Target: dTDP-4-dehydrorhamnose 3,5-epimerase from Bacillota, with sequence MVVLEQKNGCILLENKKINDNRGWFSVQINADELSKYGFKRIVQLNHSLTLEKGVIRGFNYQAAPFQQMKIVRCVSGSIYSVGVDIDPHSINFGKWVGYVLSADNCKLMLVPRTFAHGFITLEENSEMEYFTDEIYSFESAKSIRFDDPDIGVDWTVNGKICPNENIISEKNRCAGMISDLRKEMA

Starting antibody Fv, numbered sequentially along its heavy (HC) and light (LC) chains: VH: DVKLVESGGGLVKLGGSLKLSCAASGFDVYSYWMSWVRQTPEKRLELVAVISPFLKSTYYPDTVKGRFTISRDNAQNTLYLQMSSLKSEDTALYYCARGLKPGSNGLGYWGQGTTLTVSS VL: DVVMTQTPLSLPVSLGDQASISCRSSQSFSNIFLINRIHWYLQKPGQSPKLLIYKVSDRASGVPDRFSGSGSGTDFTLKISRVEAEDLGVYFCSQSLGFSATFGGGTKLEIK

Backbone model:
């Protein structure tokens, strides 16, 4: 497992493939290596299938005390995975980091517990999974609008994808803005 | 190569209605934050309508809320401002503007404007 | 709502002078400086506004480095290190927050 980039607290990781004439093998999760980055316990593994390309999910997080660090991977297909710093005390508050994760590239994204997470599918039938170090808490589950202009994510991924407006959930349509987190802190 | 061309301005009586158009080229209106900004006779700039990329979420300041409607036609690559219940304070030069980048609503590109005059 | 107050209203200069334009917001931005978007526009005579500076200090494409923006909290400044004839016109500051934006009243940069 190799660190490809660290930016704003997010970490892009790559797993080694061992190839032969039958296919390949790769260790995808190594608990000892992940513990070096503060991900000390796998509590949940979540898996999703998104049928169409250009489908946006998120931004999602859990409020304290149930904040989650996430290890995100793409099991089938391809996604653009995005983390947003939602800590109002951070110098990087509202800044975002995005990475292409795919079945073929064997990359992982570590998302810190003070971040919100979302993604857009780049292929049909994309399967994402993520590991968390904290359980799901309905009362703590929160969302921020994915199109928040104060965050400014380019969901076209430099023109690579056309977002599909027809598949966006009502939860995401009704989510608050990142500026609302500033008010909660004051 | 980004161009925005407003049209449809004119003279309208108090309480009247008018629809402005903004023909866009060099980009897809679907993918950008699009806005209408007016410049009053006193030269003040006021945002009057915003539409988000993809979702068609809209914003209006209280001064025009309920009277103005922003929309777009992605096939024609055109932005619209439907105005109704017009007041004398709506007299202005109306600009169409595009966000600087796909995710941003900083007003990076502006048209030449079209004039609305509301008379008694 | 946010009120943006610009000073001065008129700024007479000689070519080659340094110019400084102030913009004050009615809301403080000290805790969320990086997500609050203070922008500067130039409107030359007979033209539409053009973006010069976004996010307090980032120059738009093609804007010369003699233009610089700074500030925090409620106070923001646009500086022109050496005024050229093409810099004359009206400068507007603006704040965007969420879907909303407000503009300052403008500062006219003109020859003495």
């Amino acid at each position: 497992m190799v660190v490809l980039e660290q930016k704003n607290g997010c970490i892009l990781l790559e797993n080694k493939k061992i190839n032969d004439n039958r296919g390949w093998f790769s260790v995808q999760i190594n608990a000892d290596e992940l513990s070096k980055y503060g991900f000390k316990r796998i509590v949940q593994l979540n898996h999703s299938l998104t049928l169409e390309k250009g489908v946006i999910r998120g931004f999602n997080y859990q409020a304290a005390p149930f904040q989650q660090m996430k290890i995100v991977r793409c099991v089938s297909g391809s996604i653009y995975s995005v983390g947003v710093d939602i800590d109002p005390h951070s110098i990087n508050f509202g800044k975002w980091v995005g990475y292409v994760l795919s079945a073929d590239n064997c990359k992982l994204m570590l998302v810190p517990r003070t971040f919100a997470h979302g993604f857009i599918t780049l292929e049909e039938n994309s399967e994402m999974e993520y590991f968390t170090d904290e359980i799901y808490s309905f009362e703590s589950a929160k969302s921020i609008r994915f199109d928040d202009p104060d965050i400014g994510v380019d969901w076209t991924v430099n023109g690579k994808i056309c977002p599909n407006e027809n598949i966006i959930s009502e939860k995401n349509r009704c989510a608050g803005m990142i500026s609302d987190l500033r008010k909660e802190m004051a | 190569d980004v161009k925005l061309v407003e049209s449809g301005g004119g003279l309208v009586k108090l309480g009247g209605s008018l629809k402005l158009s903004c023909a866009a080229s060099g980009f897809d209106v679907y993918s950008y934050w699009m806005s209408w900004v007016r410049q009053t006779p006193e030269k003040r700039l006021e945002l009057v309508a915003v539409i988000s990329p993809f979702l068609k979420s809209t914003y209006y300041p209280d001064t025009v809320k309920g009277r103005f409607t922003i929309s777009r036609d992605n096939a024609q690559n055109t932005l619209y401002l439907q105005m109704s219940s017009l007041k004398s304070e709506d007299t202005a030069l109306y600009y169409c503007a595009r966000g600087l980048k796909p995710g941003s609503n900083g007003l990076g590109y502006w048209g030449q404007g079209t004039t609305l005059t509301v008379s008694s | 709502d946010v009120v943006m107050t610009q000073t001065p209203l008129s700024l007479p200069v000689s070519l080659g002078d340094q110019a400084s334009i102030s913009c004050r917001s009615s809301q403080s931005f000290s805790n969320i400086f990086l997500i609050n978007r203070i922008h500067w526009y130039l409107q030359k005579p007979g033209q539409s506004p053009k973006l010069l500076i976004y996010k307090v200090s980032d120059r738009a494409s093609g804007v010369p480095d003699r233009f610089s923006g700074s500030g925090s909290g409620t106070d923001f400044t646009l500086k022109i290190s050496r005024v050229e004839a093409e810099d004359l016109g009206v400068y507007f500051c603006s704040q965007s927050l969420g879907f909303s934006a407000t503009f300052g009243g403008g500062t006219k940069l003109e020859i003495k």

All structures and outcomes here are computed predictions, not laboratory measurements.

## Trial 1

HC Ser31, Ser52 and Gly103 lightly brush the target at Thr156, Asp147 and Pro149/Gly152/Val153, respectively. What does HC S31P/S52Y/G103P do?

Result: The predicted effect is strongly negative, and the complex cannot be modelled reliably. Prolines may distort the loops, or tyrosine may crowd the interface. The starting design remains the template, the best design so far.

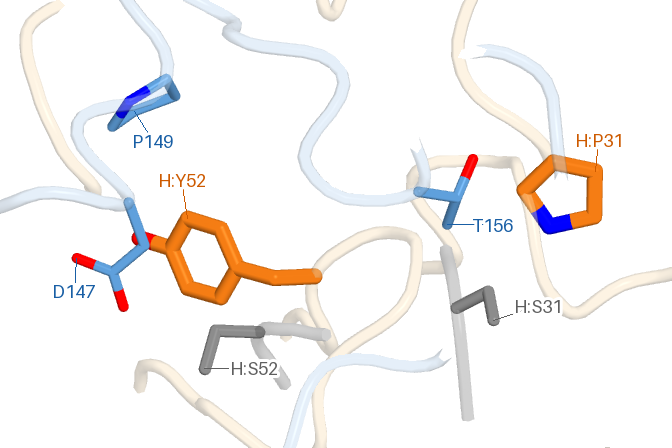
HC S52Y/S31P near target Asp147, Pro149 and Thr156, with old side chains gray, new ones orange and target residues blue. In every panel, a dashed line is a polar contact in that particular model; the discussion ignores those that don't recur across predictions.

## Trial 2

HC Gly103 skims target Pro149, Gly152 and Val153, while LC Asn31 grazes target Pro88 and LC Leu97 grazes target Asp150 and Ser179. How does HC G103L with LC N31D/L97A fare?

Result: Predicted binding is greatly reduced, with no dependable placement. Leucine may not fit where glycine sits, though the LC swaps could contribute.

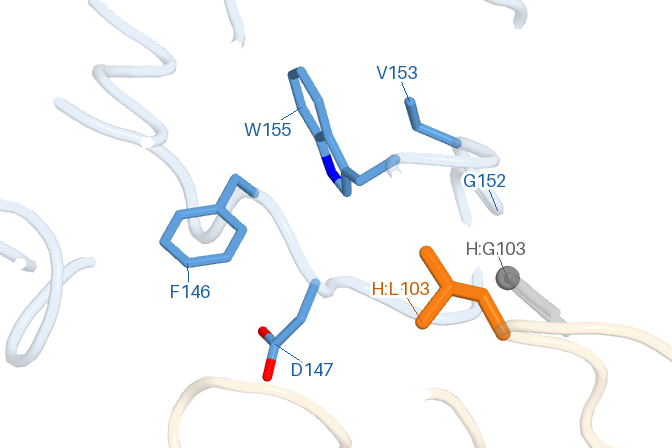
HC G103L near target Gly152, Val153 and Trp155.

## Trial 3

HC Gly103 lies against that same target loop, and LC Ile35 makes no lasting contact. What follows from HC G103E with LC I35T?

Result: The variant is expected to be a much weaker binder, its position uncertain. Glutamate plausibly brings both bulk and repulsion to an aspartate-rich target loop.

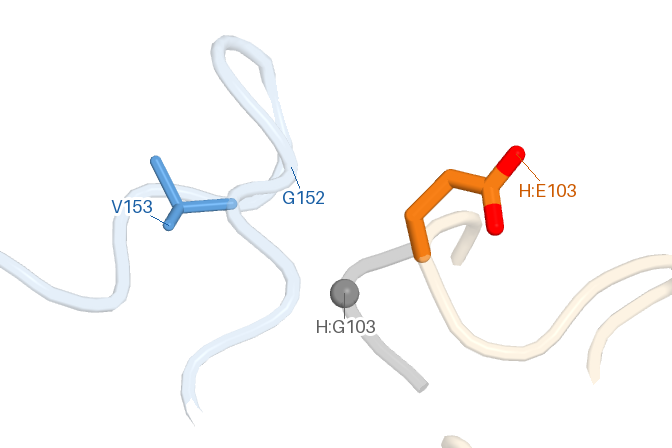
HC G103E beside target Gly152 and Val153.

## Trial 4

In CDR-H2, HC Leu55 rests on target Phe146 and Ile168, and HC Ser57 hydrogen-bonds to target Arg145. What does HC L55G/S57P bring?

Result: The pair is predicted to diminish binding sharply, leaving no trustworthy pose. Glycine removes a hydrophobic side chain and proline a hydroxyl, so either could be responsible.

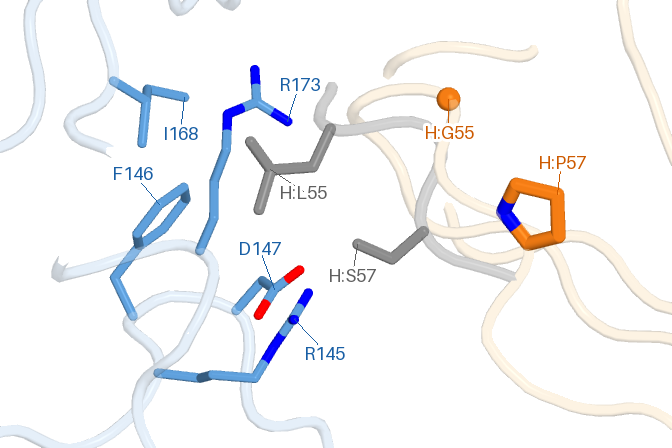
HC L55G/S57P laid onto the template's pose, near target Arg145, Phe146 and Ile168.

## Trial 5

HC Ser31 grazes target Thr156, and HC Phe54 leans on target Pro163. How does HC S31T/F54N compare?

Result: The predicted effect is heavily negative, and the binding mode is unresolved. Aromatic rings stack well on proline, so losing phenylalanine is the likelier cause.

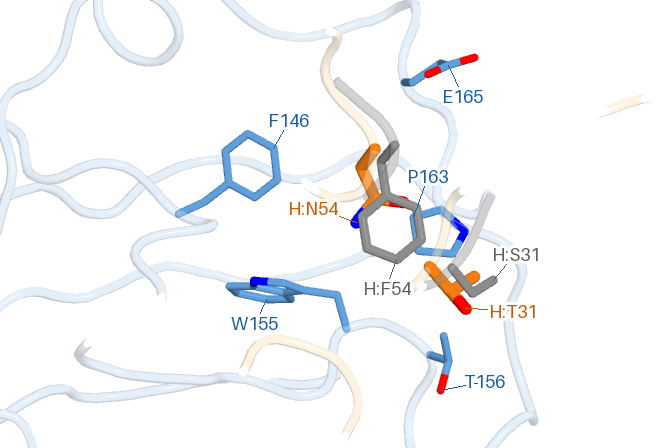
HC F54N/S31T near target Trp155, Thr156 and Pro163.

## Trial 6

In CDR-L1, LC Ile35 has no persistent partner, while LC Arg37 touches target Asp150 and hydrogen-bonds to its backbone. What happens with LC I35Q/R37K?

Result: Predicted binding is improved, and this becomes the template. LC Lys37 keeps those contacts and adds a salt bridge to Asp150, perhaps because the shorter side chain positions its charge better. LC Gln35 still has no regular partner, although an indirect contribution is possible.

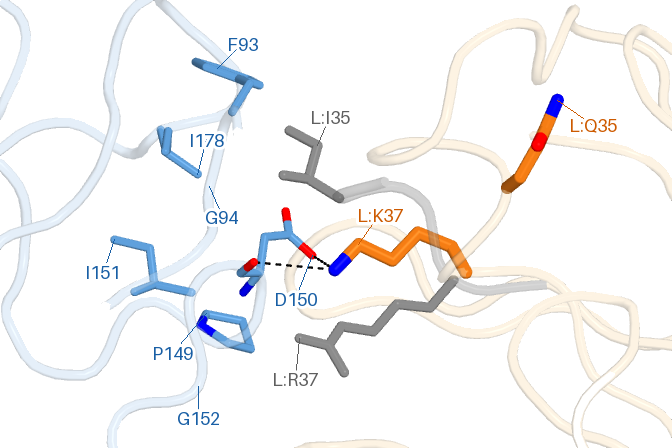
LC R37K/I35Q near target Pro149 and Asp150.

## Trial 7

LC Ile32 contacts target Ile91, and LC Phe33 nestles among target Phe93, Gly94, Asp150, Ile178 and Arg182. The LC Gly98 backbone hydrogen-bonds to Asp150. What does LC I32V/F33L/G98S do?

Result: Predicted binding is essentially unchanged, so the template stays. LC Val32 only brushes target Ile91 and Lys95, and both LC Leu33 and Leu34 lose Arg182. LC Ser98 retains the backbone bond, while LC Lys37 moves its backbone hydrogen bond from Asp150 to target Pro149. Preserving most of the hydrophobic contact may be enough.

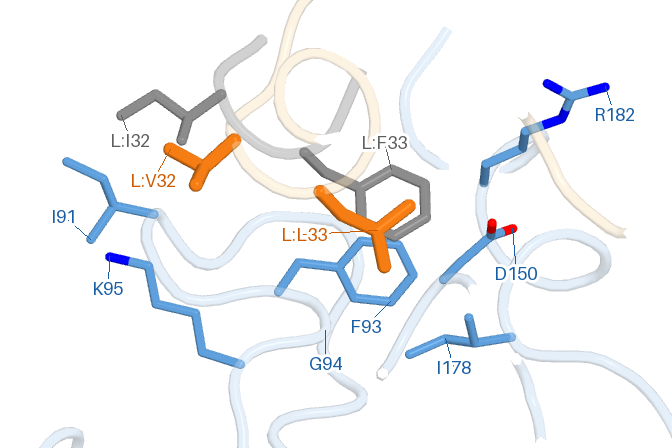
LC F33L/I32V near target Ile91, Phe93, Ile178 and Arg182.

## Trial 8

LC Ile32 sits against target Ile91, and LC Phe99 against target Met177. What comes of LC I32S/F99Y?

Result: This design is expected to be a stronger binder and takes over as the template. LC Ser32 hydrogen-bonds to the Ile91 backbone, and LC Tyr99 reaches target Pro149 as well as Met177; either could help. HC Leu55 loses contact with target Asp147. The LC Lys37 hydrogen bond again shifts to Pro149, which accompanied no gain in trial 7.

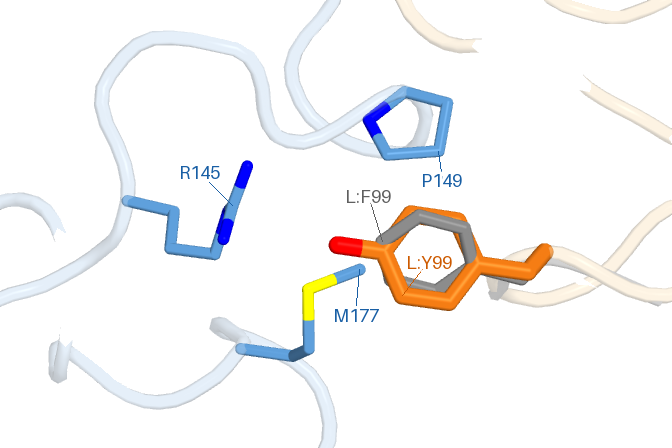
LC F99Y near target Arg145, Pro149 and Met177.

## Trial 9

HC Tyr30 lies along target Cys162, Pro163 and Glu165, hydrogen-bonding to the backbone of the latter two. HC Pro53 just reaches target Asp147. How does HC Y30G/P53L fare?

Result: Predicted binding is severely reduced, and no convincing arrangement emerges. Glycine cannot supply tyrosine's broad contact surface, and removing proline may also loosen CDR-H2.

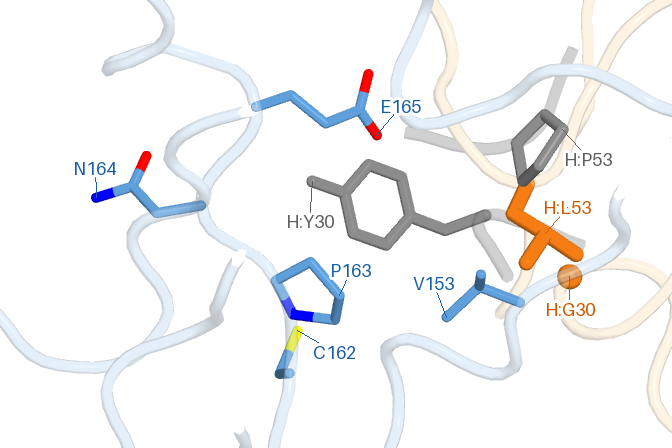
HC Y30G/P53L near target Cys162, Pro163 and Glu165.

## Trial 10

HC Pro53 grazes target Asp147, while LC Tyr99 covers target Pro149 and Met177. What about HC P53T with LC Y99K?

Result: The predicted effect is strongly negative, with the pose in doubt. Lysine's charge may suit this nonpolar patch poorly, especially near target Arg145. Alternatively, as in trial 9, the loop may need its proline.

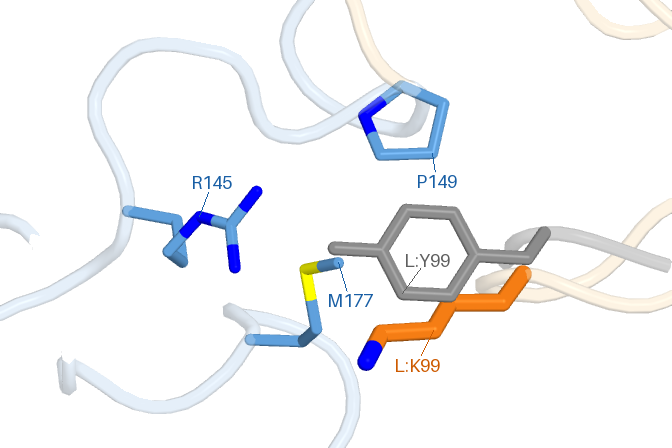
LC Y99K near target Arg145, Pro149 and Met177.

## Trial 11

HC Leu55 rests on target Phe146, and LC Leu97 skims target Asp150. What does HC L55V with LC L97F change?

Result: The combination is predicted to diminish binding. HC Val55 touches Phe146 and target Ile168, LC Phe97 still only skims Asp150, and LC Phe33 loses target Arg182. That loss was tolerated in trial 7, so the contacts offer no clear explanation.

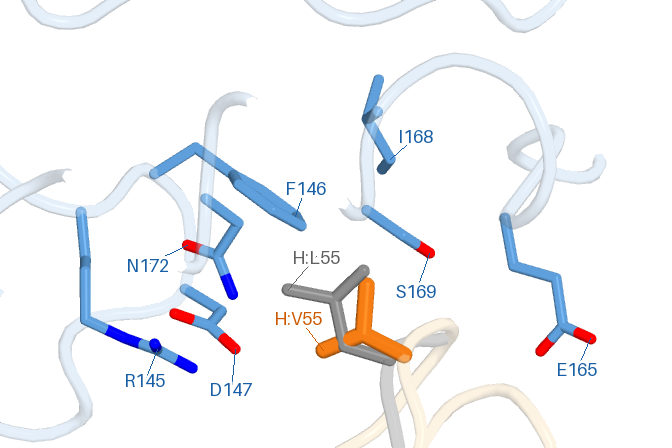
HC L55V near target Phe146 and Ile168.

## Trial 12

HC Leu55 meets target Phe146, HC Ser57 hydrogen-bonds to target Arg145, and LC Tyr99 spans target Pro149 and Met177. What follows from HC L55I/S57T with LC Y99M?

Result: Together the swaps are predicted to boost binding, giving a new template. HC Ile55 keeps Phe146 and adds target Glu165. HC Thr57 retains its hydrogen bond and also presses against Arg145, while LC Met99 holds Met177 but gives up Pro149. Snugger CDR-H2 packing is a plausible reason, though no swap is tested alone.

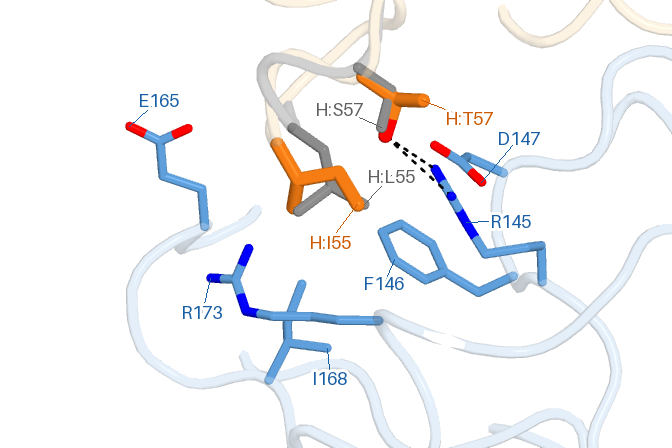
HC L55I/S57T near target Arg145, Phe146 and Glu165.

## Trial 13

In CDR-H3, HC Gly103 brushes target Asp148, Pro149, Gly152 and Val153, and HC Asn105 contacts Pro149. How does HC G103T/N105F compare?

Result: The variant is expected to be a far weaker binder and cannot be placed reliably. Every replacement of HC Gly103 has accompanied a steep drop, suggesting tight space or a backbone shape that requires glycine. Phenylalanine may add crowding.

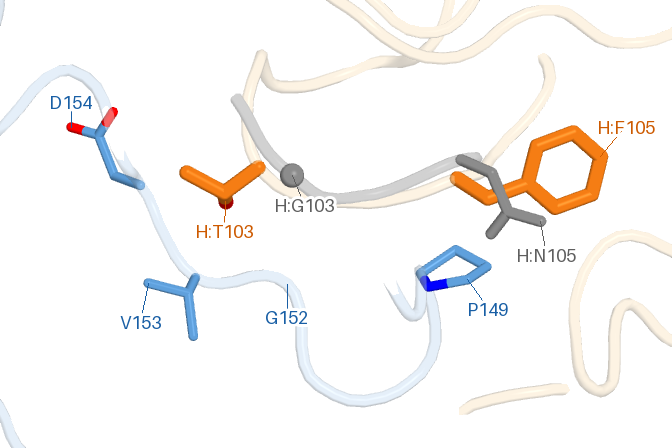
HC G103T/N105F near target Pro149, Gly152 and Val153.

## Trial 14

HC Pro102 lies against target Asp154, and LC Phe33 against target Phe93, Gly94, Asp150, Ile178 and Arg182. What does HC P102Q with LC F33R do?

Result: Predicted binding is sharply reduced, with no settled pose. Unlike the leucine of trial 7, arginine brings charge to a partly hydrophobic site beside Arg182. Losing proline could also relax CDR-H3.

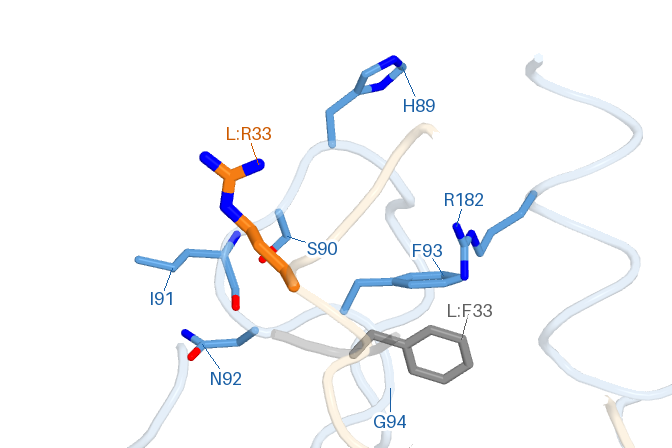
LC F33R near target Phe93, Gly94 and Arg182.

## Trial 15

HC Ser31 lightly touches target Thr156, and HC Pro102 contacts target Asp154. What happens with HC S31K/P102N?

Result: The predicted effect is severely negative, and the interface is uncertain. Both replacements of HC Pro102 fare poorly, hinting that its ring shapes the loop. However, every variant altering HC Ser31 does too.

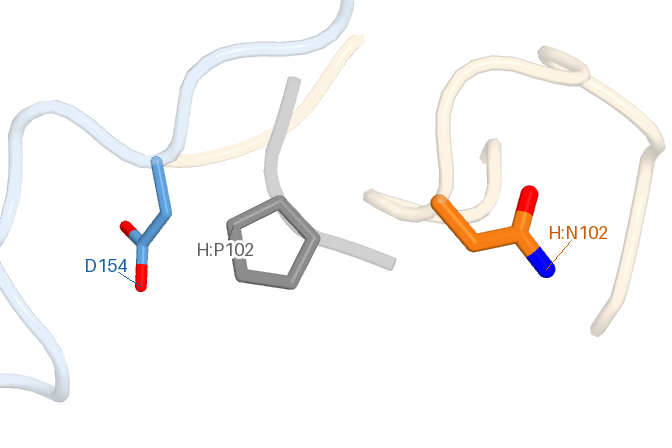
HC P102N laid onto the template's pose, beside target Asp154.

## Trial 16

HC Ile55 contacts target Phe146 and Glu165, while LC Leu97 grazes target Asp150. What comes of HC I55S with LC L97P?

Result: The pair is predicted to diminish binding greatly. HC Ser55 trades its packing for a hydrogen bond to target Asp147, and LC Pro97 still grazes Asp150. LC Asn31 gains contact with target Arg182, but LC Ser32 loses its bond to target Ile91. The new hydrogen bond probably cannot replace hydrophobic contact, and proline may disturb neighboring LC loops.

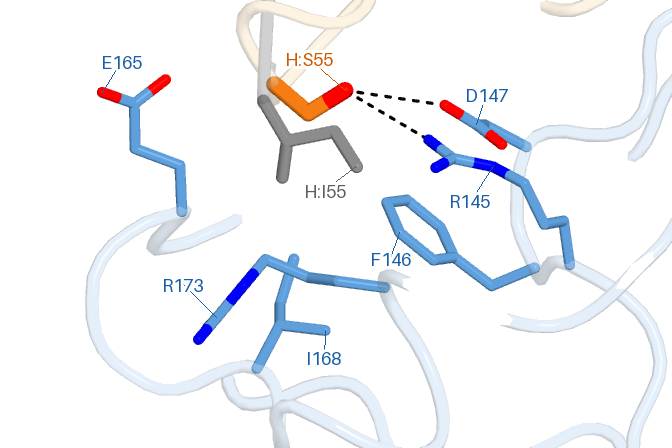
HC I55S near target Phe146, Asp147 and Glu165.

## The final design

The best design comes from trial 12 and carries HC L55I/S57T and LC I32S/I35Q/R37K/F99M. It is expected to be a much stronger binder than the start, and its interface is modelled with confidence.

Final sequence: VH: DVKLVESGGGLVKLGGSLKLSCAASGFDVYSYWMSWVRQTPEKRLELVAVISPFIKTTYYPDTVKGRFTISRDNAQNTLYLQMSSLKSEDTALYYCARGLKPGSNGLGYWGQGTTLTVSS VL: DVVMTQTPLSLPVSLGDQASISCRSSQSFSNSFLQNKIHWYLQKPGQSPKLLIYKVSDRASGVPDRFSGSGSGTDFTLKISRVEAEDLGVYFCSQSLGMSATFGGGTKLEIK

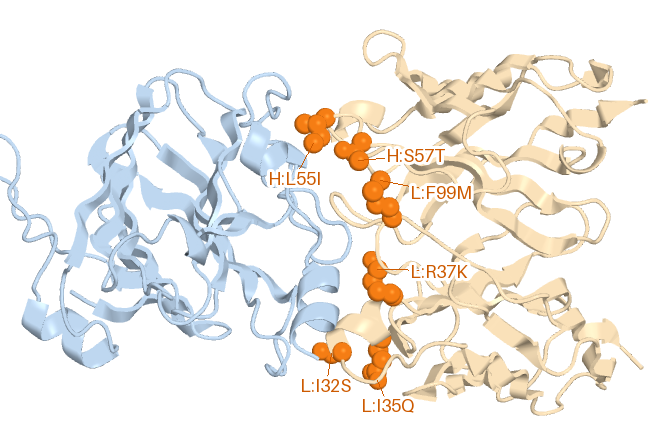
The final complex, with the target pale blue, the binder pale orange and side chains that differ from the start as orange spheres.

## What this target wants

Because swaps always come in groups, preferences at single positions are inferences.

On the heavy chain, the predictions favor aromatics around target Pro163: HC Tyr30, which also hydrogen-bonds to the backbone, and HC Phe54, which also reaches target Trp155 and Thr156. Target Phe146 suits a sizeable aliphatic side chain such as HC Ile55, and target Arg145 a small hydroxyl-bearing one such as HC Thr57. HC Trp33 and Asn105 cover target Pro149, and HC Pro102 meets target Asp154.

On the light chain, they favor LC Lys37 and the LC Gly98 backbone engaging target Asp150, with LC Ser32 bonding to the target Ile91 backbone. LC 33 suits phenylalanine or leucine near target Phe93 and Ile178, and LC 99 suits methionine or an aromatic against target Met177.

The predictions argue against replacing HC Gly103, Pro53 or Pro102, stripping the large side chains from HC 30, 54 or 55, introducing prolines into the loops, and placing positive charge at LC 33 or 99.